# Nanobody mutations against an Imm50 family immunity protein

The target is an Imm50 family immunity protein.

Target sequence: MAWASLLHNSEGISAVYGGDVPDLRDVQVHEVALLRDGPTLKIRLDLPGYPEAPPRKWALQGFNTVQVEFSFGALREVLVEGFSVEVRADISVGEEDGRVKLGVSAEGVRIEAVAETFYLSKISAYTDGPSSAL

Starting nanobody, numbered sequentially rather than by an antibody scheme: QVQLQESGGGLVQAGGSLRLSCAASERIFDIYFPGWYRQAPGKEREFVATIIGDEYRDYADSVKGRFTISRDNAKNTVYLQMNSLKPEDTAVYYCAATRKLGSKRYTYWGQGTQVTVSS

The predicted pose of the binder on its target:
Amino acid sequence: MAWASLLHNSEGISAVYGGDVPDLRDVQVHEVALLRDGPTLKIRLDLPGYPEAPPRKWALQGFNTVQVEFSFGALREVLVEGFSVEVRADISVGEEDGRVKLGVSAEGVRIEAVAETFYLSKISAYTDGPSSAL
Amino acid sequence: QVQLQESGGGLVQAGGSLRLSCAASERIFDIYFPGWYRQAPGKEREFVATIIGDEYRDYADSVKGRFTISRDNAKNTVYLQMNSLKPEDTAVYYCAATRKLGSKRYTYWGQGTQVTVSS
Repeated sequence: MAWASLLHNSEGISAVYGGDVPDLRDVQVHEVALLRDGPTLKIRLDLPGYPEAPPRKWALQGFNTVQVEFSFGALREVLVEGFSVEVRADISVGEEDGRVKLGVSAEGVRIEAVAETFYLSKISAYTDGPSSAL
Repeated sequence: QVQLQESGGGLVQAGGSLRLSCAASERIFDIYFPGWYRQAPGKEREFVATIIGDEYRDYADSVKGRFTISRDNAKNTVYLQMNSLKPEDTAVYYCAATRKLGSKRYTYWGQGTQVTVSS
């Protein structure tokens, strides 16, 4: 089952990608945050593909990367083992026993969570370019 | 048992303001996402506003810029601040709490509170 269909507000993703929602393999993770309100786990990451028919505002800006923030609310369980300045992860989101399960796996990083809710809290775009070493 | 109780409705002149409240009998908003709907006489119930998490708010086009949804998690209460009211806003306003499990949506409804806007 596609991860996007488990979002409470899945329209936030489908409005950008239609039916071509990218999987969450080898994604750049920028931030993982634990908040006592909820309690909540937030994860901010770049989606691995840019939409073929992007929103007009993004197309006019020449963006090439979509960034999302997901929230996992009313946390029941959380495990965080490791984190780094560079996290390229495979992310799984599934449903089990009426709850949402998050798995994040990268070199030296393992994050697992069980939550009652799963929702998109932010979506944006930007330009990620090659190094400007010259 | 889950109960949603709206309050703050009443009669107000056009251009006036009202603040609706929705108190839940249990901590339902820990898991269910709150929203406001309204139903005018002879019309179908229509979406007004919802808040998802702490920051993501969505509004019907007819109320954008005039209505503000907010929540107080400690009080298990959701609010609708209604400014610049128009006669067209006259309706029964319903609090709702919605949760998605897989592809299915589950909704609790309040009993409603009357808002009447006179010219």

All structures and binding outcomes here are computed predictions, not measurements.

## CDR1 and its neighbours around target H8

Trial 1. Binder F33 in CDR1 rests against target H8, T117 and Y119. Is predicted binding diminished in the F33I variant?

Result: Yes, diminished, so the starting design remains the reference, the best so far. I33 reaches only H8, and the smaller side chain probably gives up useful packing without compensation.

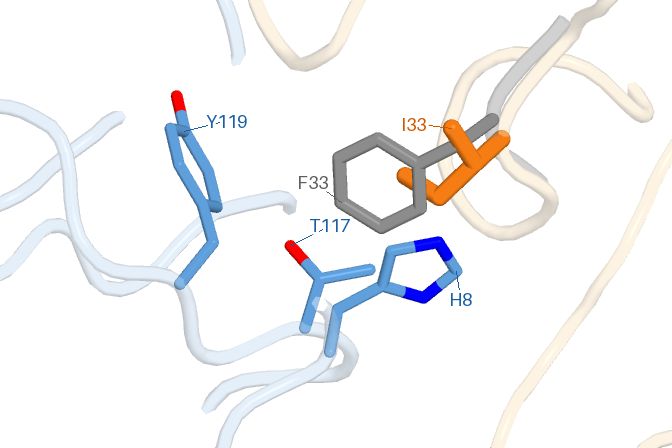
F33I beside target H8, T117 and Y119, with the old side chain gray, the new one orange and target residues blue. Each close-up shows one of several predicted models, with close polar atoms joined by dashes; only those that persist from model to model count as bonds in the text.

Trial 2. F33P replaces the same ring, which lies against target H8, T117 and Y119. Would it leave the binder binding any differently from the reference?

Result: Yes, more strongly in the prediction, and F33P is carried forward. Like isoleucine, proline touches only H8. Elsewhere, binder D30 meets target G38, and binder E55 forms a salt bridge with target K42 near the like-charged E69, while binder K100 and G102 lose hydrogen bonds. Proline's constrained backbone may seat the loops more favorably.

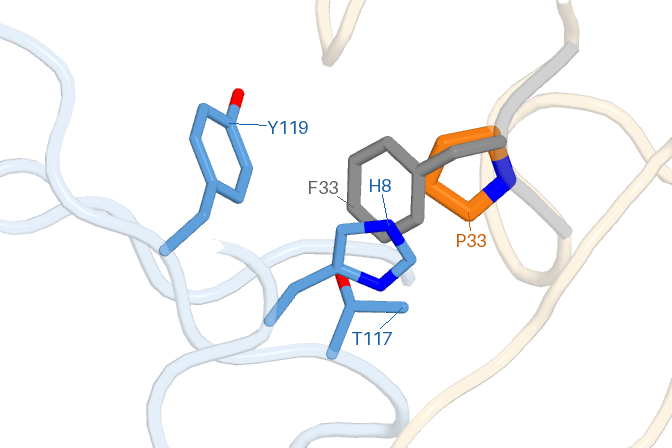
F33P with target H8, T117 and Y119.

Trial 3. Binder K100 in CDR3 leans on target H8. Would the K100V variant bind better or worse than the reference?

Result: Worse, as modelled. The valine still meets H8, but binder L101 loses contact with target L6. A short, branched side chain may disturb how its neighbour sits.

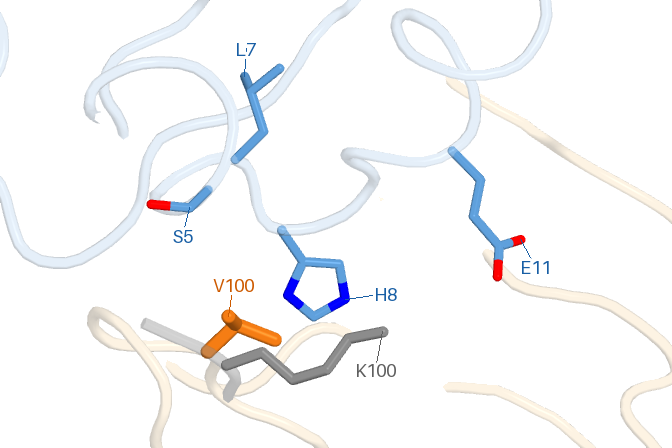
K100V with target S5, L7, H8 and E11.

Trial 4. Binder I52 in CDR2 contacts target H8, N9 and Y119, and binder K100 also touches H8. What consequence do I52Y and K100S together have for binding?

Result: Predicted binding becomes much weaker. Both positions keep their partners, binder I31 reaches target A74, and the backbone of binder T98 hydrogen-bonds to H8. However, binder E55 leaves target K42 and E69. The bulky tyrosine may displace CDR2, though the mutations' effects cannot be separated.

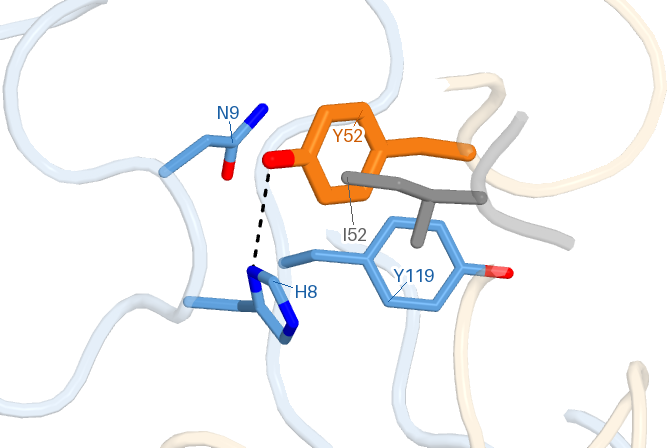
I52Y with target H8, N9 and Y119.

## CDR3 and CDR2 along the target's strands

Trial 5. Binder R99 in CDR3 forms a salt bridge with target E116 and hydrogen-bonds to the backbone of target G98 and E116. Is predicted binding diminished in the R99N variant?

Result: Yes, greatly, and the binder can no longer be placed reliably on the target. Short, neutral asparagine presumably lacks both the reach and the charge to anchor the loop.

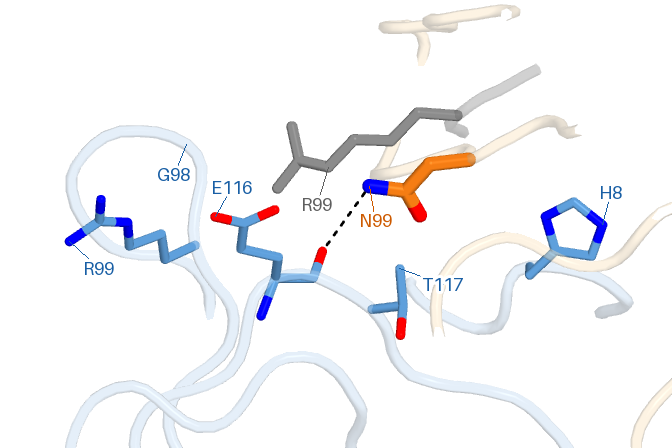
Binder R99N with target H8, G98, R99, E116 and T117.

Trial 6. Binder Y56 in CDR2 only grazes target N9, L120 and S121. Would Y56N make the binder bind any differently?

Result: No, essentially no differently in the prediction, and the reference stays. N56 hydrogen-bonds to the backbone of L120 and S121, while binder E55 parts from target K42 and E69. The gains and losses may cancel.

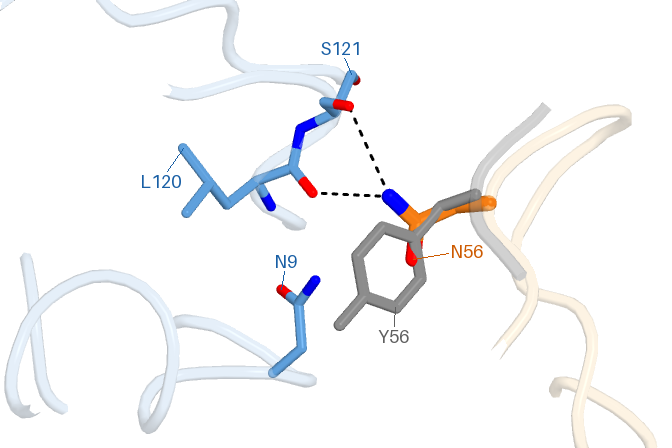
Y56N with target N9, L120 and S121.

Trial 7. Binder G53 in CDR2 brushes target Y119, while binder L101 in CDR3 nestles among target L6, E95, G98, R99 and V100. Would a variant with G53I and L101F bind better or worse than the reference?

Result: Far worse by prediction, with no dependable bound arrangement. Both mutations add bulk, and one removes glycine's flexibility, so either or both could spoil the fit.

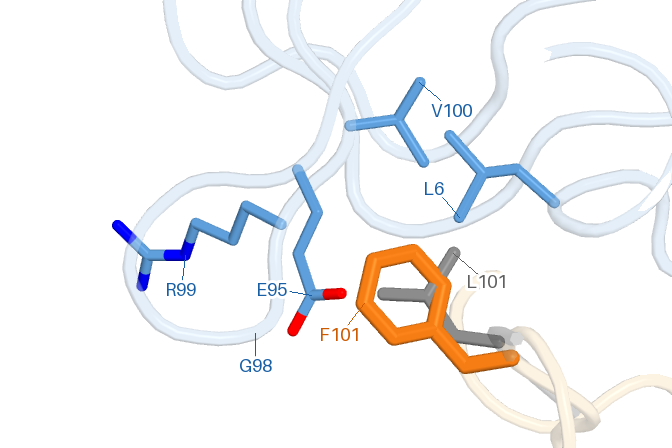
L101F with target L6, E95, G98, R99 and V100.

Trial 8. K100H puts a ring in place of the binder lysine lying against target H8. What consequence does it have for binding?

Result: Computed binding becomes weaker. Histidine keeps that contact and adds a hydrogen bond to the H8 backbone, but binder L101 loses touch with target R99. As with valine, the cost may lie in unsettling the neighbouring leucine.

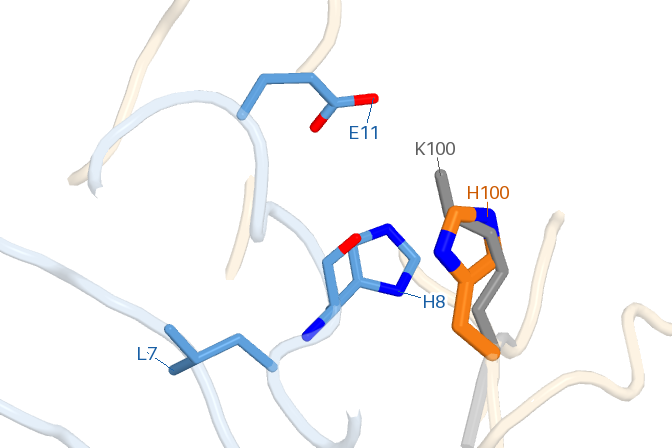
K100H with target L7, H8 and E11.

## The face spanning target G38, K42 and Y119

Trial 9. Binder D30 in CDR1 touches target G38 near the like-charged D37. Binder E55 in CDR2 pairs with target K42, close to target E69. Is predicted binding diminished with D30L and E55K together?

Result: Yes, diminished. L30 still touches G38, but K55 finds no lasting partner. Losing the salt bridge is a plausible cause, although neither mutation is tested alone.

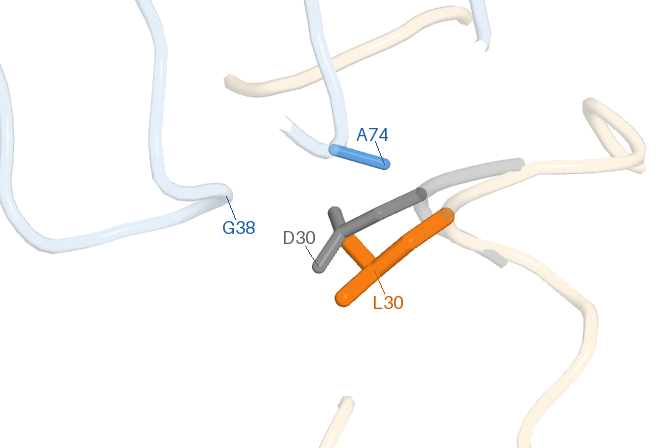
D30L with target G38 and A74.

Trial 10. Y56F removes the hydroxyl from the binder tyrosine that skims target N9, L120 and S121. Would binding be any different?

Result: No, predicted binding is essentially the same, and the mutation is not kept. F56 settles against N9, and the hydroxyl appears dispensable.

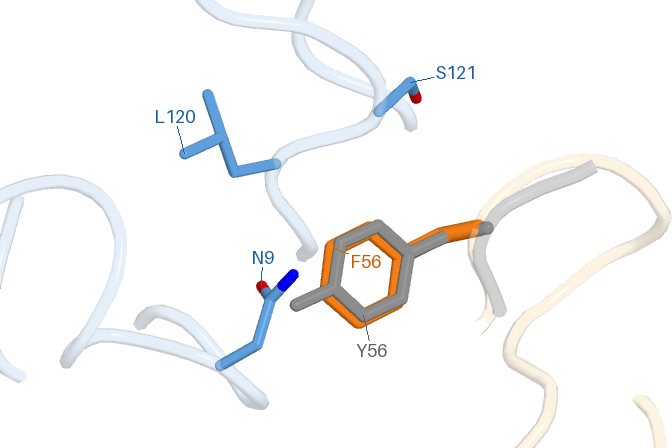
Y56F with target N9, L120 and S121.

Trial 11. Binder I52 sits against target H8, N9 and Y119. Would the I52Q variant bind better or worse than the reference?

Result: Much worse, as computed. Q52 keeps H8 and Y119, loses N9 and hydrogen-bonds to the backbone of target L120. The binder shifts: its R27 meets target D37, its D30 trades target G38 for Y119, and its I31 trades target E116 for A74. A flexible, polar side chain seems unable to hold the position that isoleucine sets.

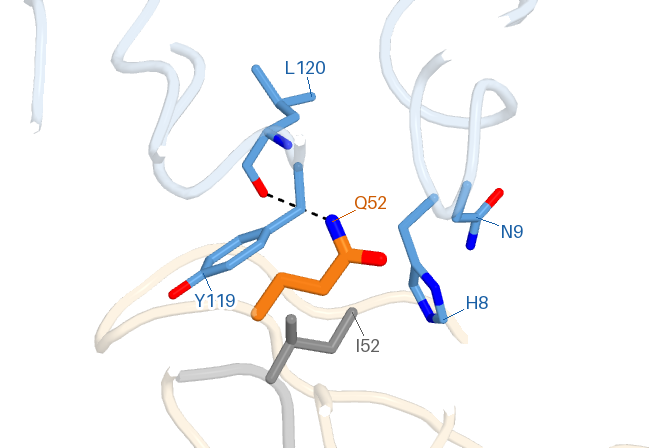
I52Q with target H8, N9, Y119 and L120.

## The stretch from target E116 to S121

Trial 12. Binder R99 grips target E116 and the backbone of target G98, while binder G102, also in CDR3, lightly touches target S5 and L6. What consequence do R99Q and G102I have for binding?

Result: Modelled binding becomes far weaker, and no convincing complex emerges. Given R99N, losing arginine may be explanation enough, but the added bulk at 102 could contribute.

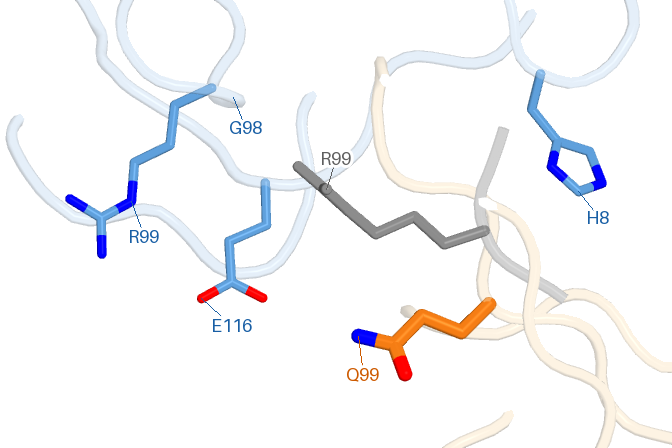
Binder R99Q with target H8, G98, R99 and E116.

Trial 13. Binder Y56 makes only glancing contact with target N9, L120 and S121. Is predicted binding diminished in the Y56R variant?

Result: No, it is about the same, and the reference stands. R56 lies along target Y119 and S121 and hydrogen-bonds to the S121 backbone. This position appears to accept very different chemistry.

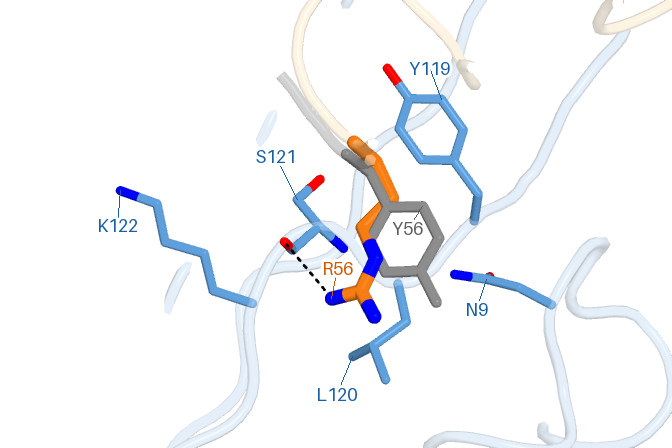
Y56R with target N9, Y119, L120, S121 and K122.

Trial 14. Binder I31 in CDR1 presses against target E116. Would I31L leave the binder binding any differently?

Result: Yes, far more weakly in the prediction. L31 still touches E116, and binder K100 and G102 regain their hydrogen bonds. But binder R99 loses its bond to the E116 backbone, and binder D30 and L101 leave target G38 and L6, respectively. Isoleucine's branching may help align the arginine anchor.

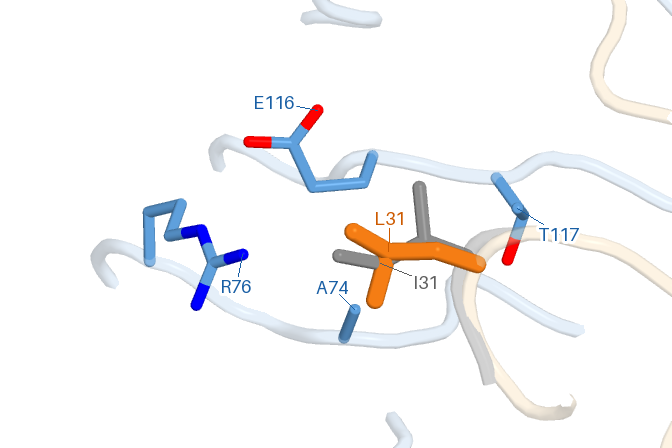
I31L with target A74, R76, E116 and T117.

## The CDR2 turn and the CDR3 tip

Trial 15. Binder E55 forms a salt bridge with target K42 near the negatively charged target E69. Would the E55D variant bind better or worse than the reference?

Result: Better, as predicted, and E55D joins F33P in the reference. D55 keeps the bridge, remains near E69 and adds a hydrogen bond to target Y119, which binder Y56 now also contacts. The shorter acid probably lets CDR2 fit more closely.

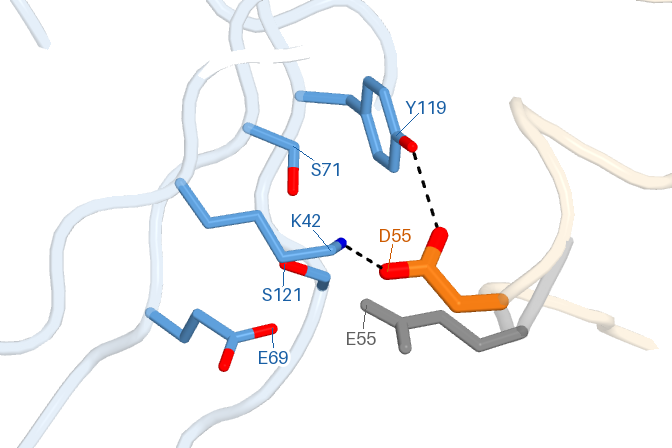
E55D with target K42, E69, S71, Y119 and S121.

Trial 16. In this reference, binder L101 rests on target G98. What consequence does L101N have for binding?

Result: Expected binding becomes weaker. N101 also rests on G98, so the contacts alone do not explain the drop. A polar amide may be costlier than leucine to withdraw from water.

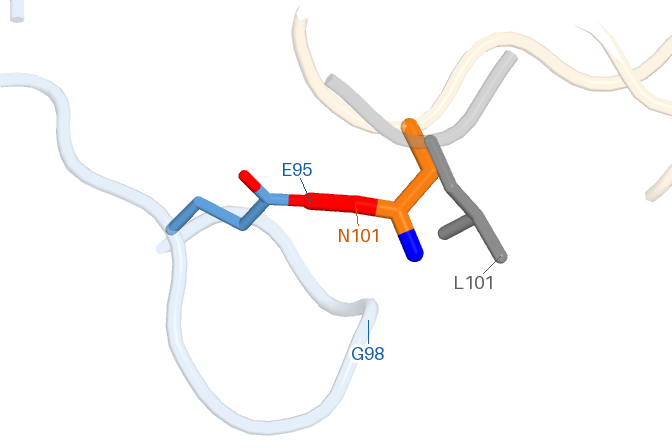
L101N with target E95 and G98.

Trial 17. Binder D54 in CDR2 lies near the like-charged target D37, and binder Y56 now contacts target N9, Y119 and S121. Is predicted binding diminished with D54N and Y56V together?

Result: No, it is enhanced, and both mutations enter the reference. N54 lightly touches D37 and Y119, while V56 sits against Y119 and S121. Relief of charge repulsion is a plausible reason, but valine's compact shape may also help, and neither is tested alone.

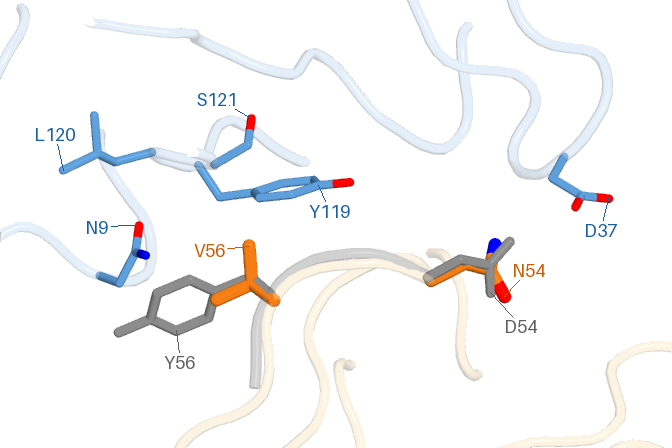
Y56V and D54N with target N9, D37, Y119, L120 and S121.

Trial 18. I52A trims the binder side chain that spans target H8, N9 and Y119. Would binding be any different from the reference?

Result: Yes, it is predicted to be much weaker. A52 reaches only Y119. Binder N54 gains a hydrogen bond to target D37 and binder D55 moves clear of target E69, but these changes apparently cannot replace the lost packing.

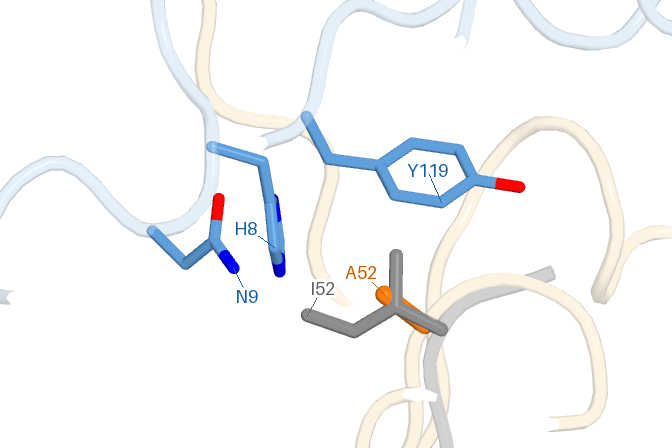
I52A with target H8, N9 and Y119.

## The whole interface

The best design comes from trial 17 and carries F33P, D54N, E55D and Y56V. Its predicted binding is far better than that of the starting nanobody, and its interface is modelled with confidence.

Final sequence: QVQLQESGGGLVQAGGSLRLSCAASERIFDIYPPGWYRQAPGKEREFVATIIGNDVRDYADSVKGRFTISRDNAKNTVYLQMNSLKPEDTAVYYCAATRKLGSKRYTYWGQGTQVTVSS

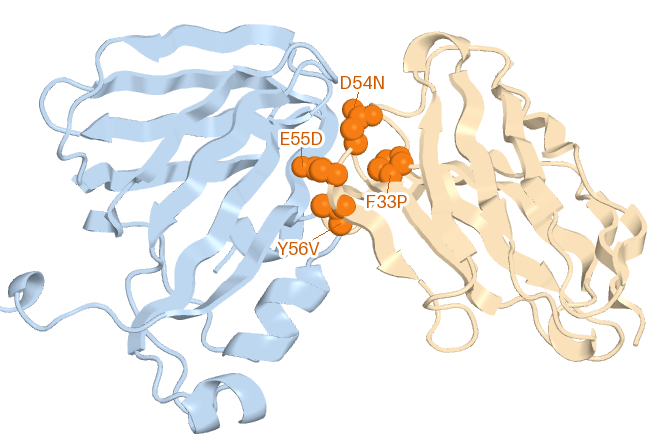
The whole final complex, with the target pale blue, the binder pale orange and side chains that differ from the start as orange spheres.

The predictions favor a binder anchored by arginine at 99, facing target E116 and G98, and by isoleucine at 52, across target H8, N9 and Y119. They also favor isoleucine at 31, proline at 33, lysine at 100 and leucine at 101. In CDR2, they prefer a short acid at 55 to engage target K42 and Y119, along with the pairing of neutral asparagine at 54 and valine at 56, an otherwise tolerant position.

They argue against replacing the arginine, making position 52 smaller or polar, or even moving the branch at 31. Added bulk at 52, 53, 101 or 102 and a positive charge at 55 also look unfavorable, though each appears only in a paired mutation. Extra hydrogen bonds alone do not ensure stronger predicted binding, especially when existing packing is lost.